The target is the head-tail connector protein from Eubacteriales.

Target sequence: MVMQDELEEIKNYLRIDFDDDDILLNTIILAGKEYIKNAIGYIDMGKPSFRVLLYTICADLYERRSYLIDKAIHTNKIIKSLILQLQLAGEEEC

Starting antibody Fv, numbered sequentially along its heavy (H:) and light (L:) chains: VH: EVQLVESGGGLVQPGGSLRLSCAASGFTFDYYYIHWVRQAPGKGLEWVAGIYPYSGRAYYADSVKGRFTISADTSKNTAYLQMNSLRAEDTAVYYCARLTTDYYPDFDYWGQGTLVTVSS VL: DIQMTQSPSSLSASVGDRVTITCRASQDIDKYLAWYQQKPGKAPKLLISWASSLQSGVPSRFSGSGSGTDFTLTISSLQPEDFATYYCQQSYTETFTFGQGTKVEIK

This is the structural model for those sequences.
């Protein structure tokens, strides 16, 4: 399961003050992290850019009530730009 | 590199108190859980307590609730375990460990431990 | 709390043997199961996460399998450096619990 503090951080970002969607949010968070790791090749939740990327993906998926992460990325230029920047940063450290 | 260094272990009498420290470096301390896991001599691992430094939310095993308090000082990248009303069964090596949230929750880095002995 | 039961508590084996250790959870924990190796006087080391995902730098002779309640750690060909105690641990709840450990000794 997603840790309670991470769930609460996402709920605060989305301004959700109820629990009815916690299962959906849990799934969205895990799916977002899986996509980030696969698309970028690594994930580091300690970096602000990774945290903003995850929150932005979760916001789009939650608003759409959908797990279609590819659509969110194709339609959100901020998500696309962050992914590219983090990919380049990871290659540079190699 | 990720490092966790425990300190503050020692000999203490039953009913006494002791404070352990876990100094962290090499990662963003605020956004990784810090946990204490103990191991009694010749025994297995037992989770004791955890904290998320950013929120300050703390979690405790039933065996230590009301006696132990975990805290974090983000300005010093240090977590603390205040142990009160100590008992002989609290005798153990106490490990500090990082719980990653990068993907699946796992204890990916551990300190070398500090020994706490509760004895008359 | 979720109880984690390992079997066997200890075993004796020779270099080159195939070793199998099992872990059972008292409830369904999906794949929220990790395996750790601990050598005497040392801190535990994470080997496997998500029941089967091998950590970076861990030899491929280690493998994990299972989901739900029953999990297995396998060492396909035991090496001298593999004599240690192995622990499973559930991360399904925030009150993490460990199995009691399995000591692997030289025969």
């Amino acid at each position: 399961m997603v840790m309670q503090d991470e769930l609460e951080e996402i709920k605060n970002y989305l301004r959700i003050d109820f629990d009815d969607d916690d299962i959906l949010l849990n799934t969205i968070i895990l799916a977002g992290k899986e996509y980030i790791k696969n698309a970028i090749g690594y994930i580091d939740m300690g970096k602000p850019s990774f945290r903003v990327l995850l929150y932005t993906i979760c916001a789009d998926l939650y608003e759409r009530r959908s797990y279609l992460i590819d659509k969110a990325i194709h339609t959100n230029k901020i998500i696309k730009s962050l992914i590219l920047q983090l990919q380049l940063a990871g290659e540079e450290e190699c | 590199e990720v490092q966790l260094v425990e300190s503050g272990g020692g000999l203490v009498q039953p009913g006494g108190s002791l404070r352990l420290s876990c100094a962290a470096s090499g990662f963003t301390f605020d956004y990784y859980y810090i946990h204490w896991v103990r191991q009694a001599p010749g025994k297995g691992l037992e989770w004791v307590a955890g904290i998320y430094p950013y929120s300050g939310r703390a979690y405790y095993a039933d065996s230590v609730k009301g006696r132990f308090t975990i805290s974090a000082d983000t300005s010093k990248n240090t977590a603390y375990l205040q142990m009160n009303s100590l008992r002989a069964e609290d005798t153990a090596v106490y490990y500090c460990a990082r719980l990653t949230t990068d993907y699946y929750p796992d204890f990916d880095y551990w300190g070398q431990g500090t020994l706490v002995t509760v004895s008359s | 709390d979720i109880q984690m039961t390992q079997s066997p508590s200890s075993l004796s084996a020779s270099v080159g043997d195939r070793v199998t250790i099992t872990c059972r959870a008292s409830q369904d924990i999906d794949k929220y199961l990790a395996w750790y190796q601990q050598k005497p006087g040392k801190a535990p080391k994470l080997l496997i996460s998500w029941a089967s995902s091998l950590q970076s730098g861990v030899p491929s002779r280690f493998s994990g399998s299972g989901s739900g309640t029953d999990f297995t750690l396998t060492i396909s060909s035991l090496q001298p450096e593999d004599f240690a105690t192995y622990y499973c641990q559930q991360s399904y709840t925030e009150t993490f619990t460990f199995g009691q450990g399995t000591k692997v000794e030289i025969k």

All structures and binding outcomes here are predictions from modelled complexes, not measurements.

## Round 1: H:101 and H:102

With T to H at position H:101 and D to K at position H:102, predicted binding worsens. In the baseline, these CDR-H3 residues hydrogen-bond to target K33 and M45, respectively. Lysine might seem to suit the nearby target D44, but the variant cannot be placed reliably.

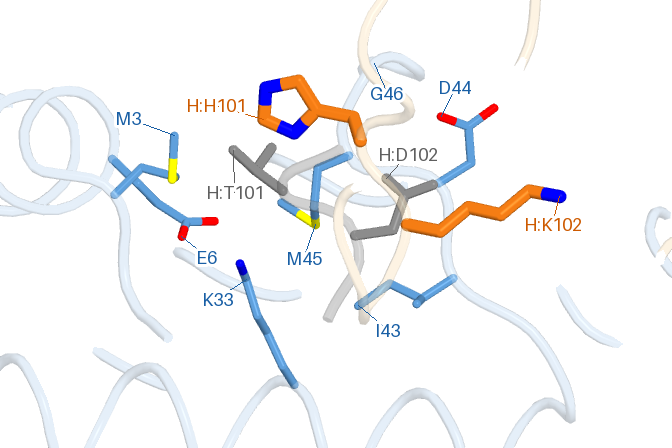
H:T101 to H and H:D102 to K near target K33, D44 and M45, with old side chains gray, new ones orange and the target blue. Only one of the repeated predictions is pictured each time, with dashes for its possible hydrogen bonds; the text counts only contacts that most of the models share.

## Round 2: H:31 and H:55

The variant with Y to W at position H:31 and S to R at position H:55 is predicted to underperform the baseline. H:Y31 packs against target R51, and H:S55 hydrogen-bonds to target D5. Both replacements are bulkier, but the pose is too uncertain to show crowding.

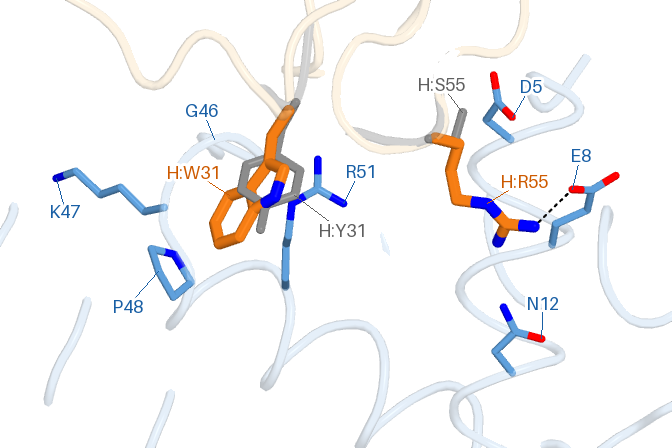
H:Y31 to W and H:S55 to R near target D5 and R51.

## Round 3: H:28 and H:31

For T to Y at position H:28 and Y to Q at position H:31, we'd expect weaker binding than the baseline's. H:T28 hydrogen-bonds to the backbone of target G46, and glutamine removes the ring lying against target R51. No dependable pose shows which matters.

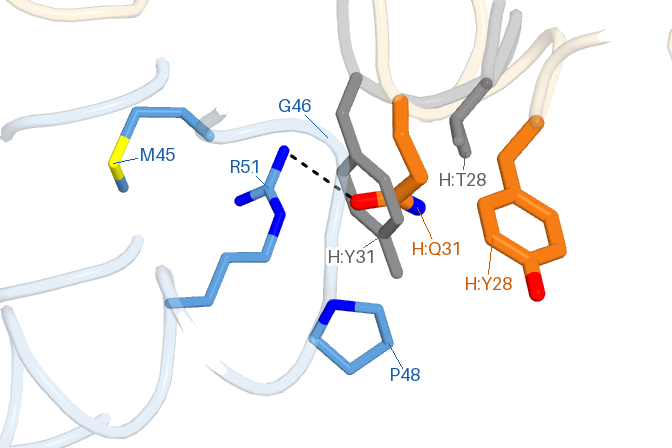
H:T28 to Y and H:Y31 to Q near target G46 and R51.

## Round 4: H:31 and L:94

With Y to K at position H:31 and E to I at position L:94, the modelled variant seems to bind less strongly. Lysine could repel target R51, while isoleucine cannot reproduce a side-chain hydrogen bond from L:E94 to target Q4's backbone. The new contacts are unresolved.

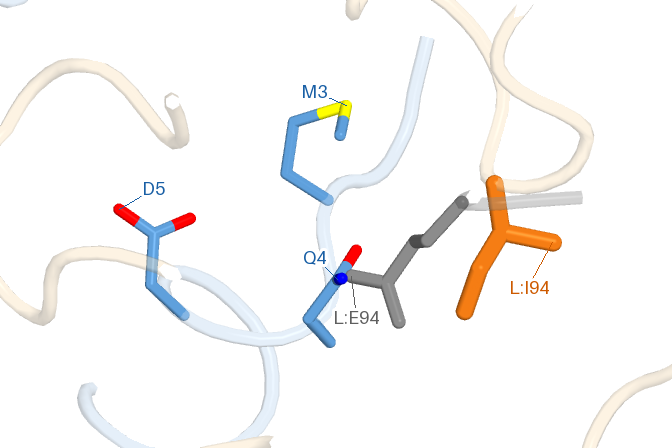
L:E94 to I near target M3, Q4 and D5.

## Round 5: H:31 and H:101

Upon Y to P at position H:31 and T to S at position H:101, the complex is predicted to form less readily. Proline removes the ring beside target R51 and constrains CDR-H1, while serine trims a methyl group near target K33. Placement is again uncertain, so the starting design remains the baseline.

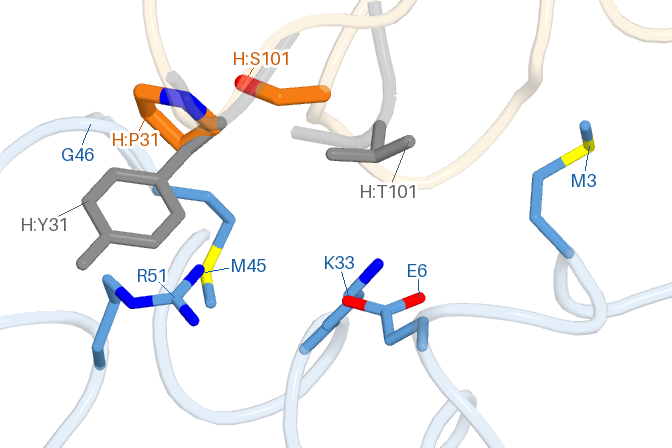
H:Y31 to P and H:T101 to S, laid onto the earlier pose near target K33 and R51.

## Round 6: H:54 and H:103

Binding-wise, the variant with Y to R at position H:54 and Y to I at position H:103 is predicted to be greatly improved. H:Y54 only grazes target E9, whereas arginine forms a salt bridge with it. Isoleucine keeps tyrosine's packing against target K33, E34 and K37.

Nearby, H:D102 moves away from the like-charged target D44, and H:T101 gains a hydrogen bond to target M45's backbone. Better charge pairing plausibly helps, though neither substitution is tested alone. Both enter the baseline.

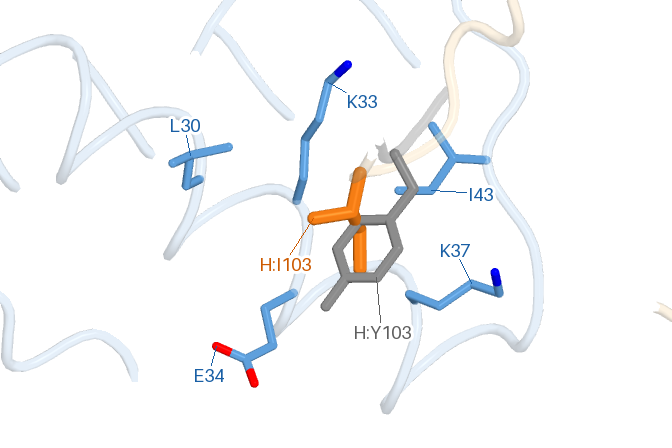
H:Y103 to I against target K33, E34 and K37.

## Round 7: H:32 and H:103

With Y to F at position H:32 and I to V at position H:103, predicted binding holds. Phenylalanine lacks the hydroxyl that bonds to target D44, while valine retains the packing on target K33, E34 and K37. That hydrogen bond may therefore be dispensable. The baseline stays.

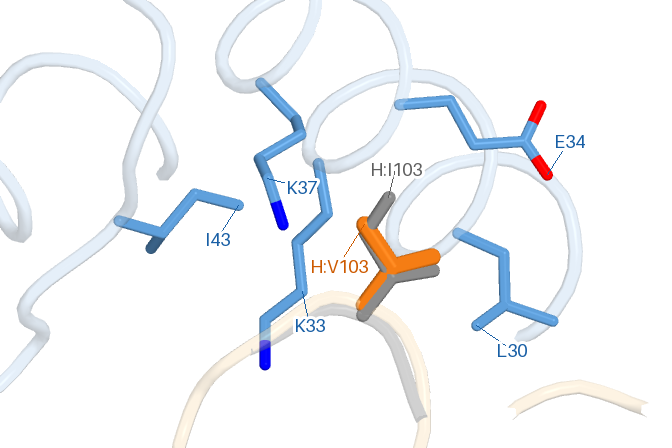
H:I103 to V against target K33, E34 and K37.

## Round 8: H:59 and H:101

The variant with Y to M at position H:59 and T to H at position H:101 is predicted to outperform the baseline. H:Y59 by now only brushes target Q4 and D5, and methionine makes no lasting contact. Histidine keeps threonine's hydrogen bonds to target K33 and M45 and extends its packing to target I43. H:Y31 also gains contact with target M45.

A fuller fit against this loop may explain the gain, and both substitutions are kept. The same histidine fared worse in round 1, with a different partner and baseline, so context matters.

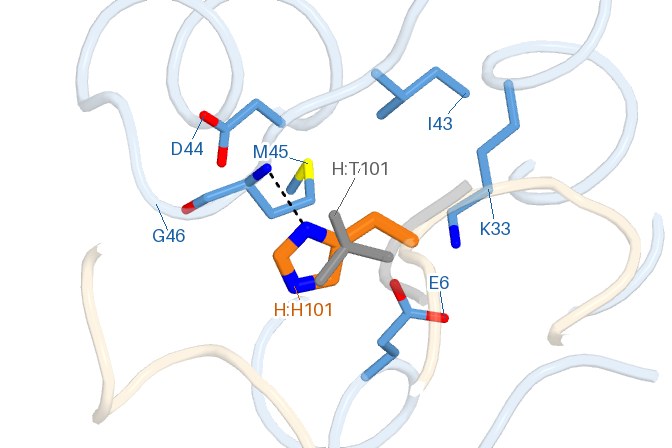
H:T101 to H among target K33, I43 and M45.

## Round 9: H:28 and H:32

For T to P at position H:28 and Y to H at position H:32, we'd expect weaker binding. Proline still touches target G46 but loses the hydrogen bond to its backbone, and histidine makes no stable contact with target D44. H:H101 also loses its bond to target K33, suggesting a looser fit beyond CDR-H1.

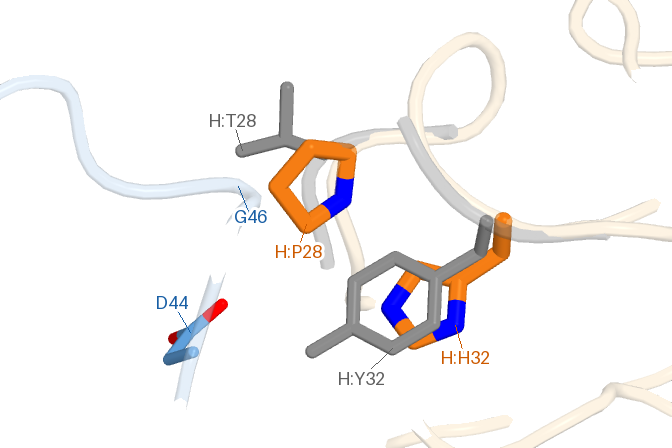
H:T28 to P and H:Y32 to H near target D44 and G46.

## Round 10: H:32 and H:101

With Y to D at position H:32 and H to E at position H:101, the modelled variant seems to bind far less strongly. Aspartate loses contact with target D44. Glutamate gives up target I43 and M45 and lies near the like-charged target E6, while H:D102 loses a salt bridge to target K37. Added acids probably suit these acidic surroundings poorly.

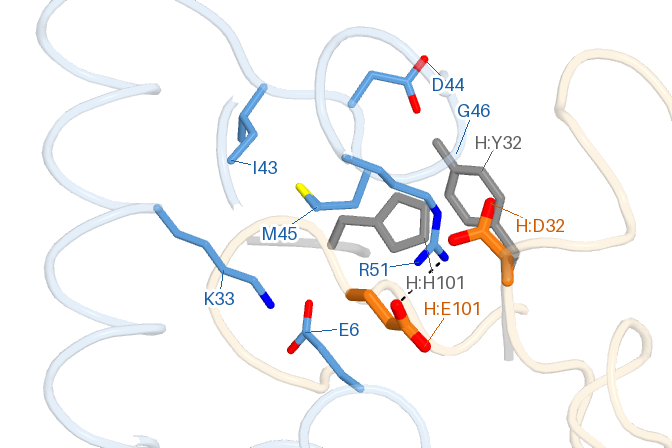
H:Y32 to D and H:H101 to E near target E6, D44 and M45.

## Round 11: H:28 and H:106

Upon T to N at position H:28 and D to S at position H:106, the complex is predicted to form more readily. Asparagine preserves threonine's packing and hydrogen bond at target G46, and neither residue at H:106 holds a target contact. L:Y92 regains packing on target M1, but the contacts offer little further explanation. Both substitutions are carried forward.

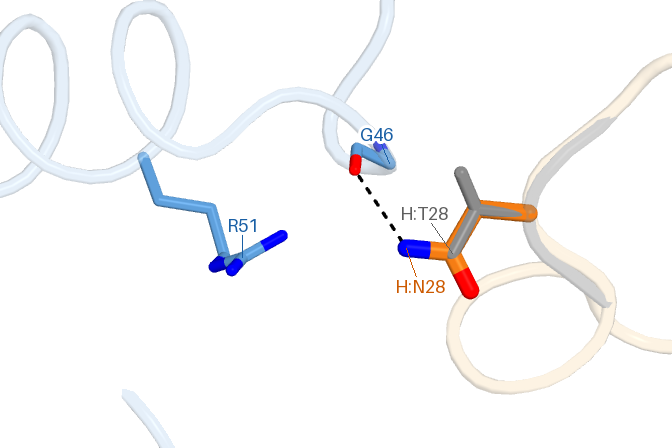
H:T28 to N beside target G46.

## Round 12: H:101 and H:103

Binding-wise, the variant with H to W at position H:101 and I to Y at position H:103 is predicted to be severely impaired. Tryptophan leaves target I43 and M45 for E6. Tyrosine touches only target K37, whereas isoleucine in this baseline covers target L30, K33 and E34. H:D102 trades its salt bridge for a place near target D44. Together, the larger rings appear to rearrange CDR-H3.

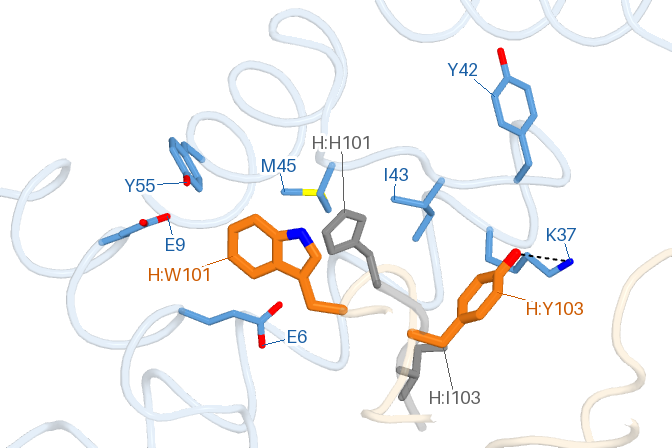
H:H101 to W and H:I103 to Y near target E6, K37 and I43.

## Round 13: H:28 and H:33

With N to T at position H:28 and Y to V at position H:33, predicted binding worsens sharply. Threonine served at H:28 in earlier baselines. H:Y33 packs on target M3 and D5 and hydrogen-bonds to the latter, roles valine seems ill equipped for. However, no trustworthy pose emerges, and the two effects cannot be separated.

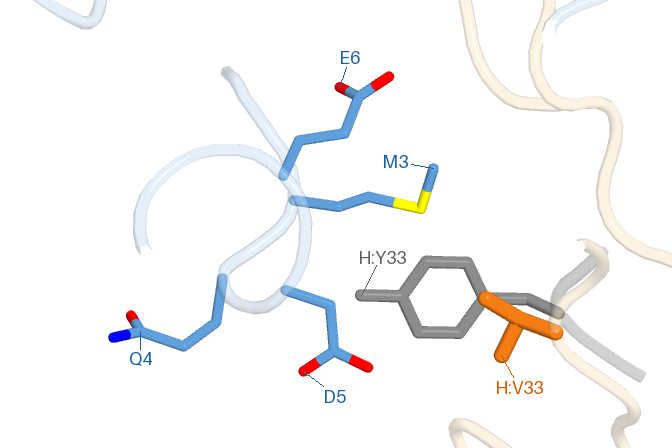
H:Y33 to V near target M3 and D5.

## Round 14: H:32 and H:101

The variant with Y to H at position H:32 and H to M at position H:101 is predicted to fall far below the baseline. H:H32 loses the hydrogen bond to target D44. Methionine still packs on target M45 but cannot replace histidine's bond to its backbone, and it exchanges target I43 for E6. H:Y31 loses target M45 and G46, suggesting a weaker hold on this loop.

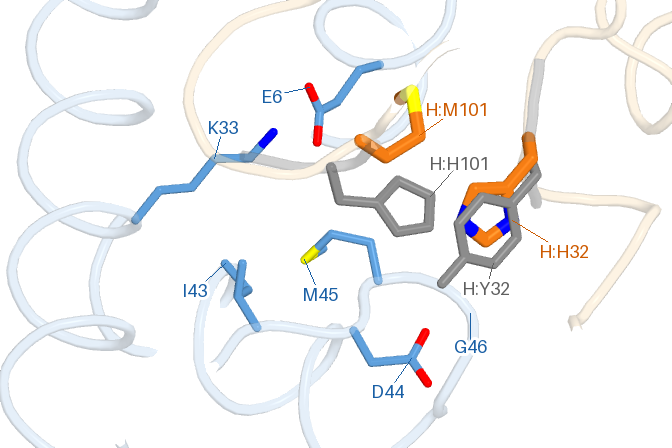
H:Y32 to H and H:H101 to M near target E6, D44 and M45.

## Round 15: H:32 and L:94

For Y to R at position H:32 and E to D at position L:94, we'd expect much weaker binding. Arginine could in principle pair with target D44, while the shorter aspartate may not reach target M3 and Q4 as glutamate does. With no credible pose, both ideas remain conjecture.

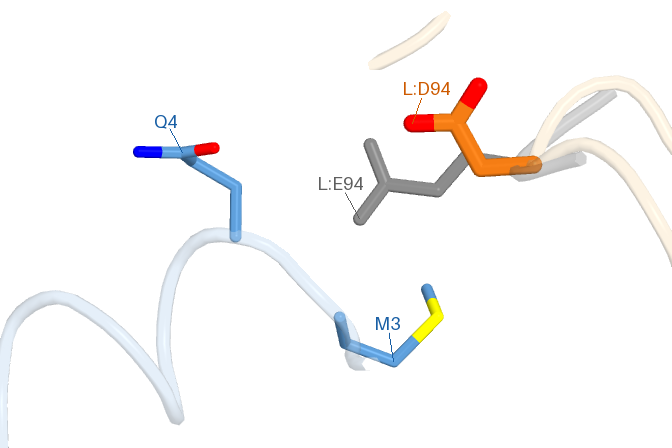
L:E94 to D near target M3 and Q4.

## What the predictions favor

The best design is the round 11 variant, with a confidently modelled interface and far better predicted binding than the start. It carries H:N28, H:R54, H:M59, H:H101, H:I103 and H:S106.

Final sequence: VH: EVQLVESGGGLVQPGGSLRLSCAASGFNFDYYYIHWVRQAPGKGLEWVAGIYPRSGRAMYADSVKGRFTISADTSKNTAYLQMNSLRAEDTAVYYCARLTHDIYPSFDYWGQGTLVTVSS VL: DIQMTQSPSSLSASVGDRVTITCRASQDIDKYLAWYQQKPGKAPKLLISWASSLQSGVPSRFSGSGSGTDFTLTISSLQPEDFATYYCQQSYTETFTFGQGTKVEIK

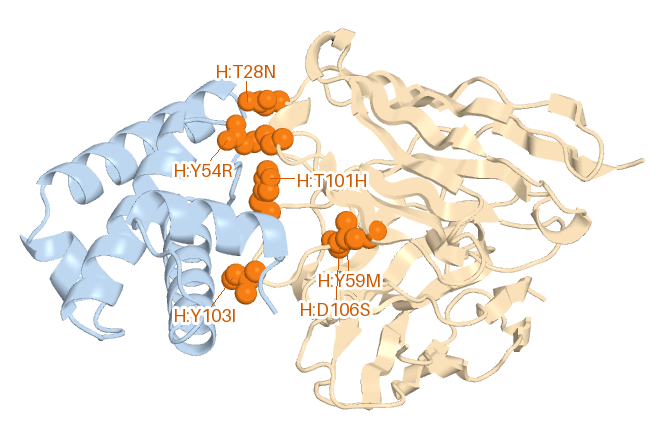
The final complex, with the target pale blue, the binder pale orange and the substituted side chains as orange spheres.

At the target's N-terminus, the predictions favor aromatic and hydrophobic cover for M1 and M3, supplied by L:Y32, L:Y92, L:F96, H:Y33 and H:L99, with L:E94 reaching Q4's backbone. The acidic target residues D5 and E9 take hydroxyls and positive charges from H:Y33, H:Y52, H:S55, H:R54 and H:R57.

Along the target's I43 to G46 loop, the models favor packing combined with backbone hydrogen bonds: histidine at H:101 and a small polar residue at H:28. Tyrosine is best retained at H:31, and tyrosine or phenylalanine at H:32. The neighboring target helix suits a compact branched side chain at H:103 against K33 and E34, and an acid at H:102 paired with K37.

The predictions argue against added acids near target E6 and D44, large rings together at H:101 and H:103, and removing the tyrosines at H:31 and H:33. Because every round pairs its substitutions, these preferences for single positions remain inferences.